The target is the SHOCT domain-containing protein of Bifidobacterium fermentum.

Target sequence: MKRSVREDVVDALKPHKVNWSNKQTLLNLSESLSSNETVTALEYVRCHKDGGYLSLSNQRILFTGMAISISLSAMRISIPISTITSVDIRGRLLRSLYISTAGQSYEFTSLSESFAQCIVNAVSEHVPQTSSGPIDSADRLLKLKQLLDAGVLTQGEYEAKASVLKSAL

Starting nanobody, numbered sequentially along the chain: QVQLQESGGGLVQAGGSLRLSCAASGTDFSLATLGWYRQAPGKEREFVATIDRGGFPDYADSVKGRFTISRDNAKNTVYLQMNSLKPEDTAVYYCAVADAPQGDEAYWGQGTQVTVSS

Folding the sequences together gives this model.
């Protein structure tokens, strides 16, 4: 069987200028995704000492640690969006994303504002009675538009990310 | 090893402008968050501006509207355009980089002096 990186993973990767030298890790990520799961955002980040890809899908937040060799298991963290109780972003130069569930908390570092906003938006949509009001979605849409205007996002990336926020208006 | 070289500092009259530059070697800026911090005599180092790998800027309230951070990944360089300078902006300005492949550490330049006379 010929292994390949999924198209949704490739598409999510393009806007971030990420080096393809981590192809084995992207293959591992692709093979871990279910057939009804779609990755919508992806970025190289760190979880403590481990570098890897943090992925946002329609179902979960998934960390896929960098593969060192085929024979060694890479670190993997899977956080269903439905289990997340809070998301917090801290720091300026060393931006950290803190994700809490009922029984555990997670920290990821070195992520962009664009990616952090994607995570916040996805969590907020899953818990619509808290901070996912039309005003919050409008503010996040403005931030996404600013990223598009700055050339950070392509039009296609902007439209994909913005459609979720527009549904909350 | 990551090495940072600041330039563009100097003496300027209040209301004037300066453009700071910081060039890096030993890293690829494309995955990094870049920043400028400053330290006035007798004060702690304080945040001025950052720009992340996606080009999203953030500023201290004291400099919003007057300073602009930008990056040129092809040149591994970050810039700080400082307009409408005030004597309170007098400080040593430090370039900083946080690079995801290098871990969660920040790397600092040696600093460049900016002096704003009244």
């Amino acid at each position: 069987m010929k292994r390949s990186v999924r198209e949704d993973v490739v598409d999510a990767l393009k806007p971030h200028k990420v080096n393809w030298s981590n192809k084995q890790t992207l293959l591992n990520l692709s093979e871990s995704l279910s057939s009804n799961e779609t990755v919508t955002a992806l970025e190289y980040v760190r979880c403590h000492k481990d570098g890897g890809y943090l992925s946002l899908s329609n179902q979960r937040i998934l960390f896929t640690g960098m593969a060192i060799s085929i024979s060694l298991s890479a670190m993997r963290i899977s956080i269903p969006i439905s289990t997340i109780t809070s998301v917090d972003i801290r720091g300026r130069l060393l931006r950290s994303l803190y994700i809490s569930t009922a029984g555990q908390s997670y920290e990821f570092t070195s992520l962009s504002e664009s990616f952090a906003q994607c995570i916040v938006n996805a969590v907020s949509e899953h818990v619509p009675q808290t901070s996912s009001g039309p005003i919050d979605s409008a503010d996040r849409l403005l931030k996404l538009k600013q990223l598009l205007d700055a050339g950070v996002l392509t039009q296609g990336e902007y439209e994909a990310k913005a459609s979720v926020l527009k549904s909350a208006l | 090893q990551v090495q940072l070289q600041e330039s563009g500092g100097g003496l300027v009259q209040a209301g004037g402008s300066l453009r700071l530059s910081c060039a890096a070697s030993g890293t690829d800026f494309s995955l990094a968050t870049l920043g400028w911090y400053r330290q006035a005599p007798g004060k702690e180092r304080e945040f001025v501006a950052t720009i992340d790998r996606g080009g999203f800027p953030d500023y201290a309230d004291s400099v919003k509207g007057r300073f602009t951070i930008s990056r040129d990944n092809a040149k591994n360089t970050v810039y700080l355009q400082m307009n409408s300078l005030k004597p309170e902006d007098t400080a040593v300005y430090y370039c900083a980089v946080a690079d995801a492949p290098q871990g969660d550490e920040a790397y600092w330049g040696q600093g460049t002096q900016v002096t704003v006379s009244s």

All structures and outcomes here come from computed predictions and their scores, with no affinity measured.

The first variant carries F56Y, at a CDR2 position where the binder's Phe56 rests against target Glu113. It ranks about level with the starting design, which remains the parent sequence. Tyr56 keeps the Glu113 contact, so the added hydroxyl seems to offer little. Elsewhere, binder Tyr37 stops packing against target Leu93, and binder Ala100 against target Tyr44.

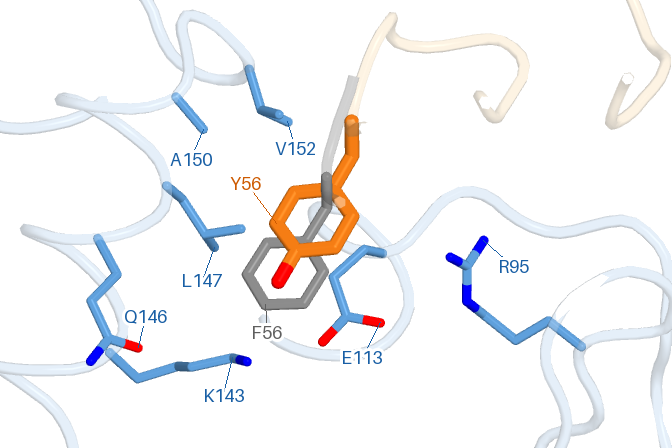
F56Y near target Arg95, Glu113 and other residues, with the old side chain gray, the new one orange and the target's residues blue. The close-ups each come from a single predicted structure, whose polar contacts are dashed; the text follows the consensus of the predictions, so the two can differ.

S30D alters CDR1, where Ser30 has no consistent contact with the target. This variant is superior by the score and becomes the parent sequence. Asp30 finds no regular partner either, and binder Tyr37 loses its packing against target Leu93, so the contacts do not explain the gain.

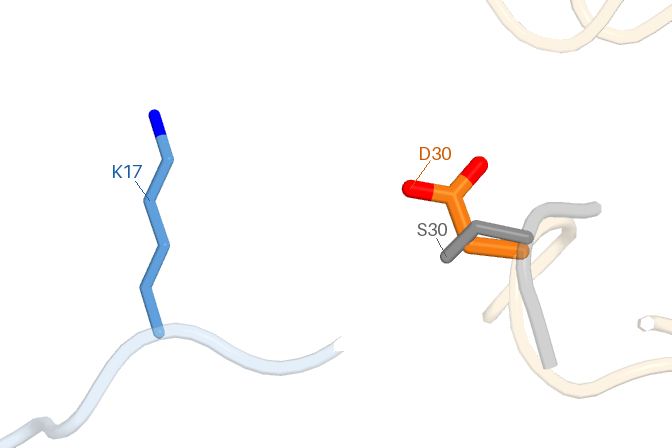
S30D with target Lys17.

F56Y is tried again with Asp30 present, Phe56 still lying against target Glu113. The ranking hardly moves, and the swap is left out. Tyrosine again makes the same contact, suggesting that either aromatic ring serves here.

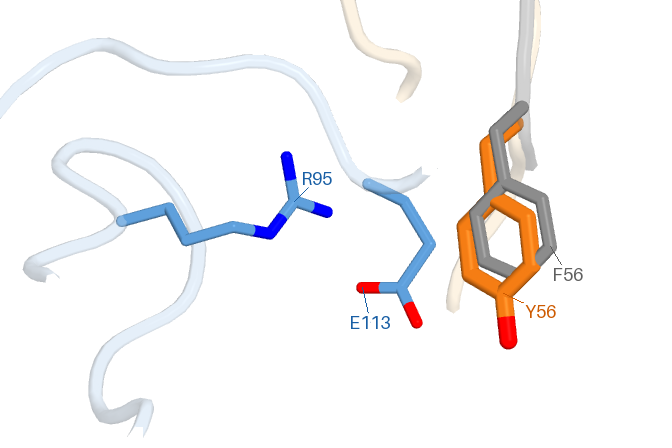
F56Y beside target Arg95 and Glu113.

T50S removes a methyl group from Thr50 in CDR2, which touches target Arg92 and Leu93. By the score this is a near tie, so threonine stays. Ser50 hydrogen-bonds to the backbone of Arg92, and binder Tyr59 gains a backbone hydrogen bond with the same residue. These polar contacts may offset the lost packing.

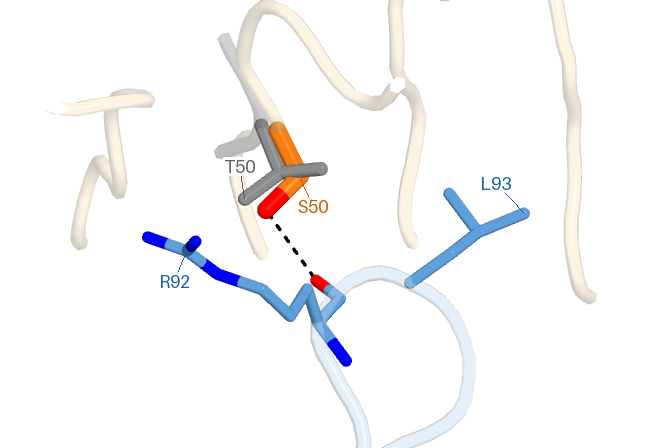
T50S with target Arg92 and Leu93.

R53A shortens Arg53 in CDR2, which lies against target Glu43 and Ser112 and hydrogen-bonds to the target backbone at Tyr44 and Ser110. The variant ranks far worse and is dropped. No reliable binding arrangement emerges, probably because alanine has neither the reach nor the hydrogen-bond donors with which arginine ties these residues together.

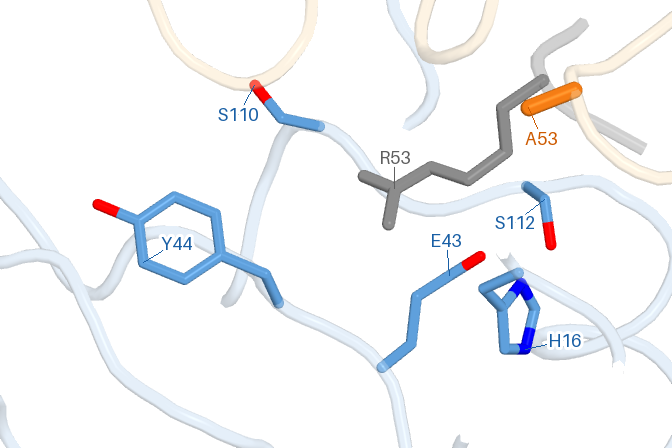
R53A among target His16, Glu43, Tyr44, Ser110 and Ser112.

In CDR3, A96K replaces an alanine that sits against target Leu93. The swap is expected to hurt greatly and is not kept. The nanobody can no longer be placed with confidence; a long, charged lysine plausibly fits poorly beside the nonpolar leucine.

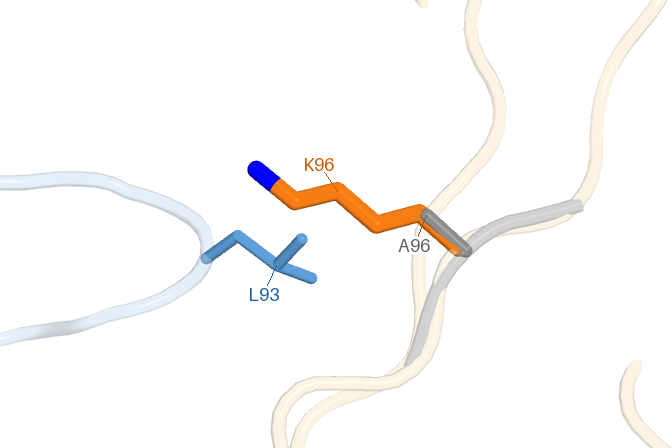
A96K overlaid on the parent's pose, with target Leu93.

E105V changes a CDR3 glutamate that only grazes target Leu94. It proves far inferior by the score, and Glu105 stays. The modelled complex becomes uncertain, which so faint a contact does not explain. Glutamate may instead support the shape of the loop or contribute a useful charge.

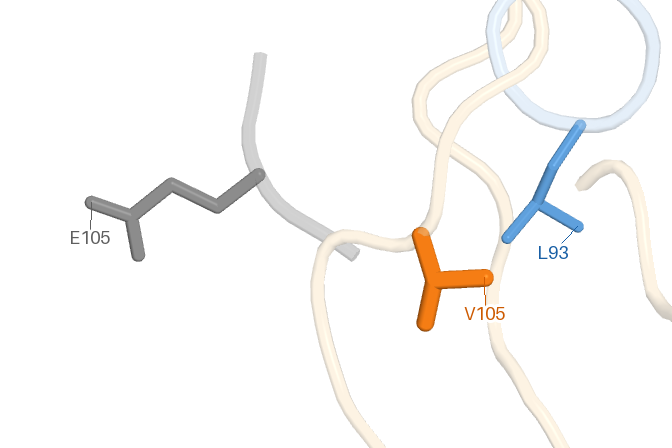
E105V overlaid on the parent's pose, with target Leu93.

P101M exchanges the CDR3 proline that leans on target Tyr44. The variant ranks better, and Met101 joins Asp30 in the parent sequence. Methionine keeps the Tyr44 contact, while neighbouring binder Ala100 gains packing against target Val45. A flexible, nonpolar side chain may settle well on the aromatic ring while letting the loop lie closer to the target strand.

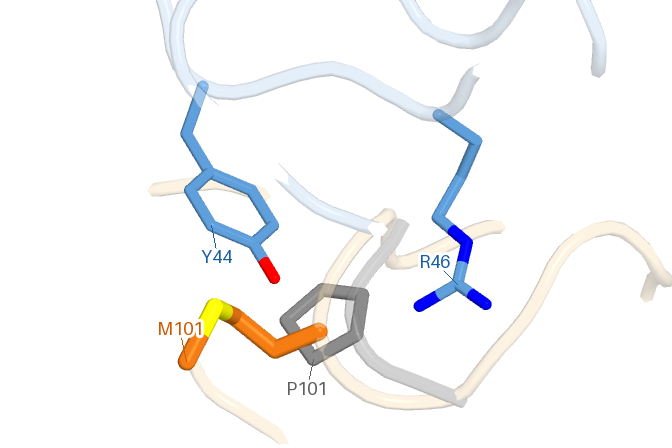
P101M beside target Tyr44 and Arg46.

A96S adds a hydroxyl to binder Ala96, which is in contact with target Leu93. The result is inferior by the score, so alanine is retained. Ser96 scarcely meets the leucine. Taken with the lysine variant, this suggests that the position needs a side chain both small and nonpolar.

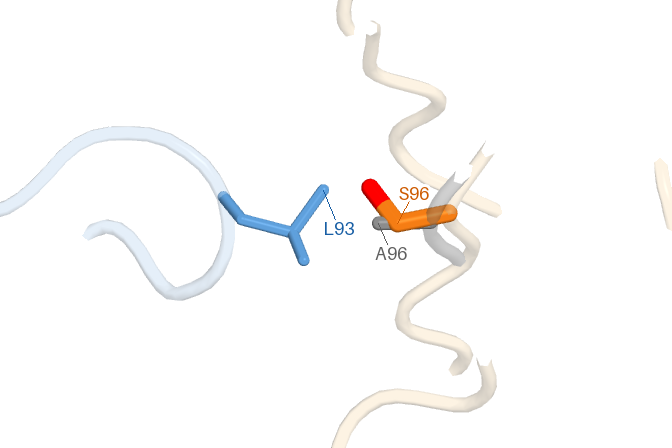
A96S next to target Leu93.

T33G removes the side chain of Thr33 in CDR1, another partner of target Leu93. This variant ranks far worse than the parent sequence and is set aside. Gly33 only brushes target Leu93 and Leu94, and binder Ala100 loses both its packing against target Val45 and its backbone hydrogen bond with target Arg46. Threonine therefore seems to help position CDR3 as well as cover the leucine.

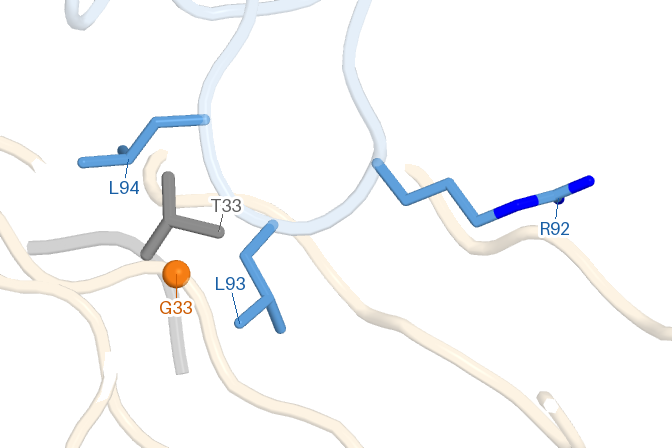
T33G with target Arg92, Leu93 and Leu94.

D104F puts an aromatic ring in place of Asp104 in CDR3, which lightly touches target Arg46, His48 and Leu94. It is expected to hurt considerably, and the parent sequence stands. Phe104 settles against His48, but binder Ala100 no longer packs against Arg46. The ring may crowd this region, and it also removes a negative charge that probably suits the arginine.

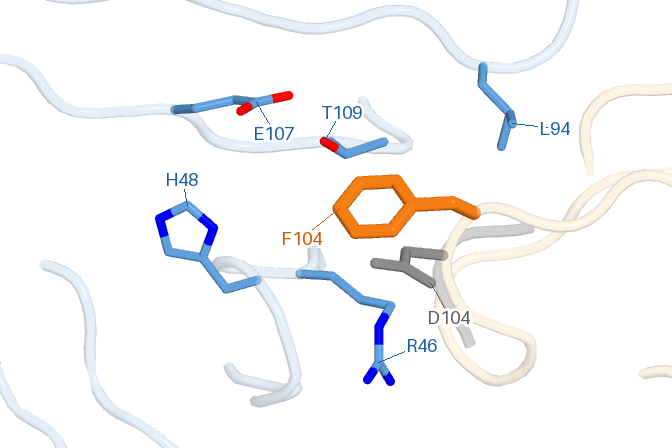
D104F among target Arg46, His48, Leu94, Glu107 and Thr109.

R53S returns to binder Arg53, which now forms a salt bridge with target Glu43 in addition to its earlier packing and hydrogen bonds. Serine ranks worse and is not adopted. It makes only glancing contact with target Glu43 and Ser112, without the salt bridge or the bonds to the target backbone. As with alanine, a short side chain apparently cannot span this site.

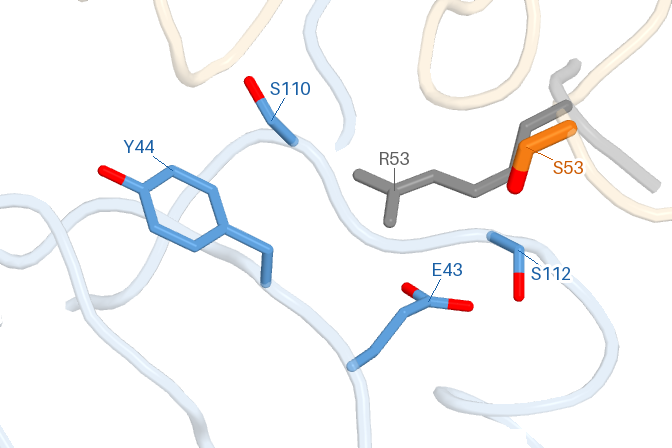
R53S with target Glu43, Tyr44, Ser110 and Ser112.

G35M adds a side chain at Gly35 in CDR1, which is only just in contact with target Leu93. By the score the variant is far inferior, so glycine remains. Met35 does reach Leu93, but binder Thr33, Ala96 and Ala98 all lose their packing against it. Binder Asp104 gains packing against target Leu94 and a hydrogen bond to target Ser110, without making up the loss. Methionine probably occupies room that Leu93 needs.

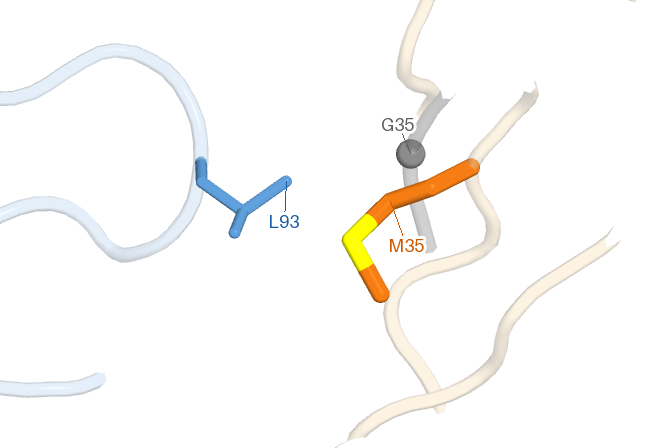
G35M next to target Leu93.

A100P alters the CDR3 alanine that lies along target Tyr44, Val45 and Arg46 and shares a backbone hydrogen bond with Arg46. The swap is expected to help and enters the parent sequence. Pro100 preserves all these contacts and also reaches target Ser110, while binder Asp104 now packs against Arg46. The proline ring may fill space and hold the loop in a shape that suits the strand.

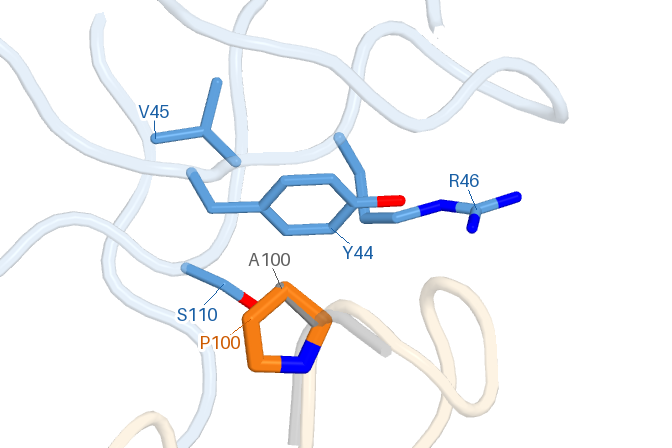
A100P with target Tyr44, Val45, Arg46 and Ser110.

D30L revisits binder Asp30, which in this parent sequence skims target His16. The two designs rank about equally, and aspartate is kept. Leu30 rests more fully against His16. Since a nonpolar residue does as well as an acidic one, negative charge does not appear essential here.

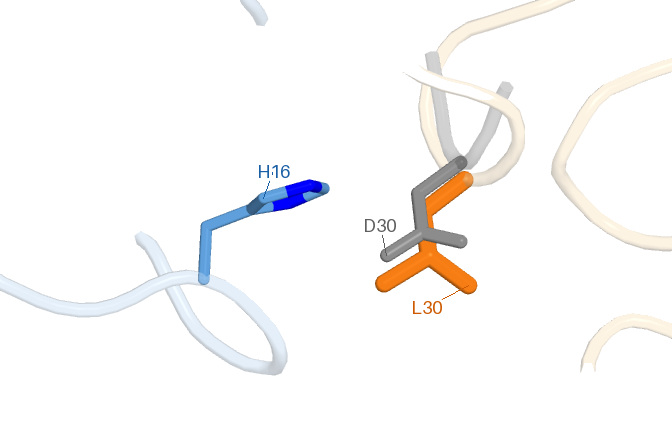
D30L beside target His16.

D52F replaces Asp52 in CDR2, which forms a salt bridge with target Arg95, lies against target Ser112 and hydrogen-bonds to the backbone of target Glu113. The variant ranks far worse, and aspartate remains. The prediction no longer settles on a dependable complex, probably because a bulky, uncharged ring can supply neither polar interaction.

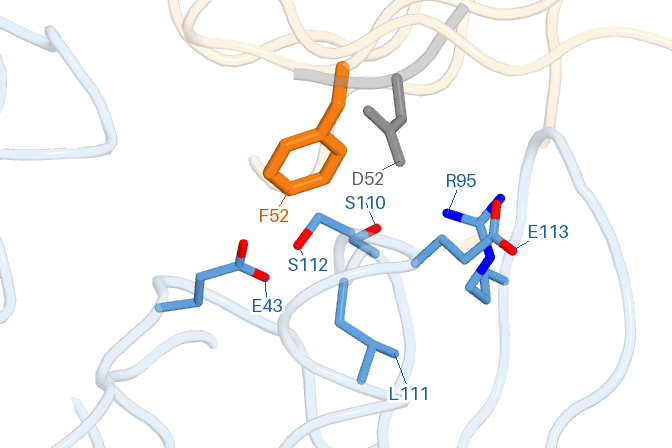
D52F among target Glu43, Arg95, Ser110, Leu111, Ser112 and Glu113.

L31F enlarges Leu31 in CDR1, which touches target Val18 in the starting design but now meets target His16. It is expected neither to help nor to hurt appreciably, so leucine stays. Phe31 contacts both His16 and target Tyr44, suggesting that there is room for a ring but little to gain from it.

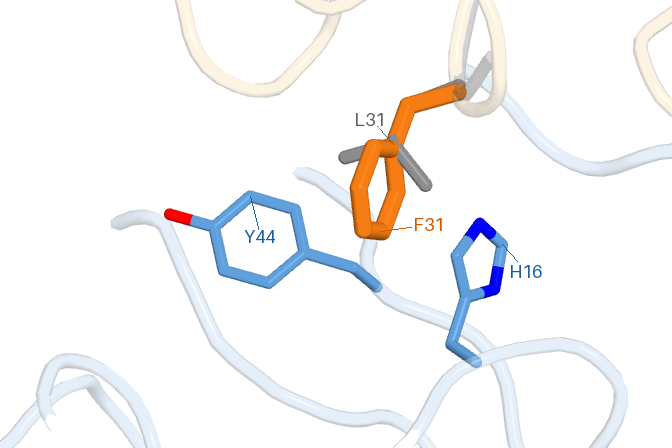
L31F with target His16 and Tyr44.

The best design overall is S30D+A100P+P101M. It ranks far better than the starting nanobody, and its interface is predicted with confidence.

Final sequence: QVQLQESGGGLVQAGGSLRLSCAASGTDFDLATLGWYRQAPGKEREFVATIDRGGFPDYADSVKGRFTISRDNAKNTVYLQMNSLKPEDTAVYYCAVADPMQGDEAYWGQGTQVTVSS

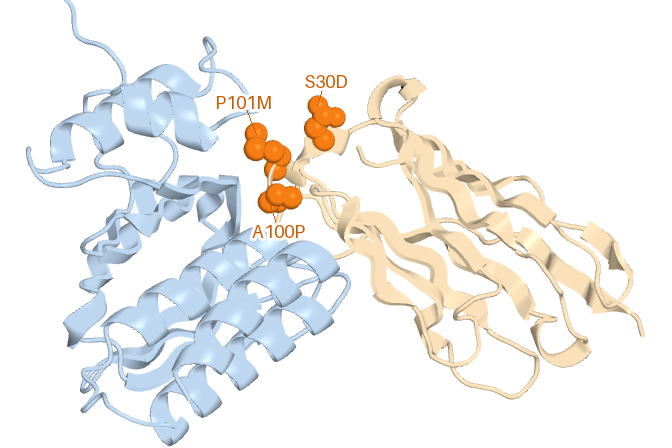
The whole final complex, with the target pale blue, the binder pale orange and the side chains changed by S30D+A100P+P101M as orange spheres.

The predictions favor a binder that cradles target Leu93 among Thr33, Thr50, Ala96 and Ala98, with Gly35 leaving room for it. Bulk at position 35, a polar or charged residue at 96 and loss of the side chain at 33 are all expected to hurt. In CDR2 they favor complementary charges: Asp52 for target Arg95, and the long Arg53 for target Glu43 and the nearby backbone. Binder Asp58 also pairs with target Arg92, though no variant tests it.

Along the target strand from Tyr44 to Arg46, the preferred CDR3 residues are a rigid proline at 100 and a flexible, nonpolar methionine at 101. Binder Asp104 and Glu105 are best kept, since the hydrophobic swap tried at each ranks far worse. Binder position 30 does better with aspartate than with serine and also accepts leucine, while positions 31, 50 and 56 tolerate similar side chains with no predicted gain.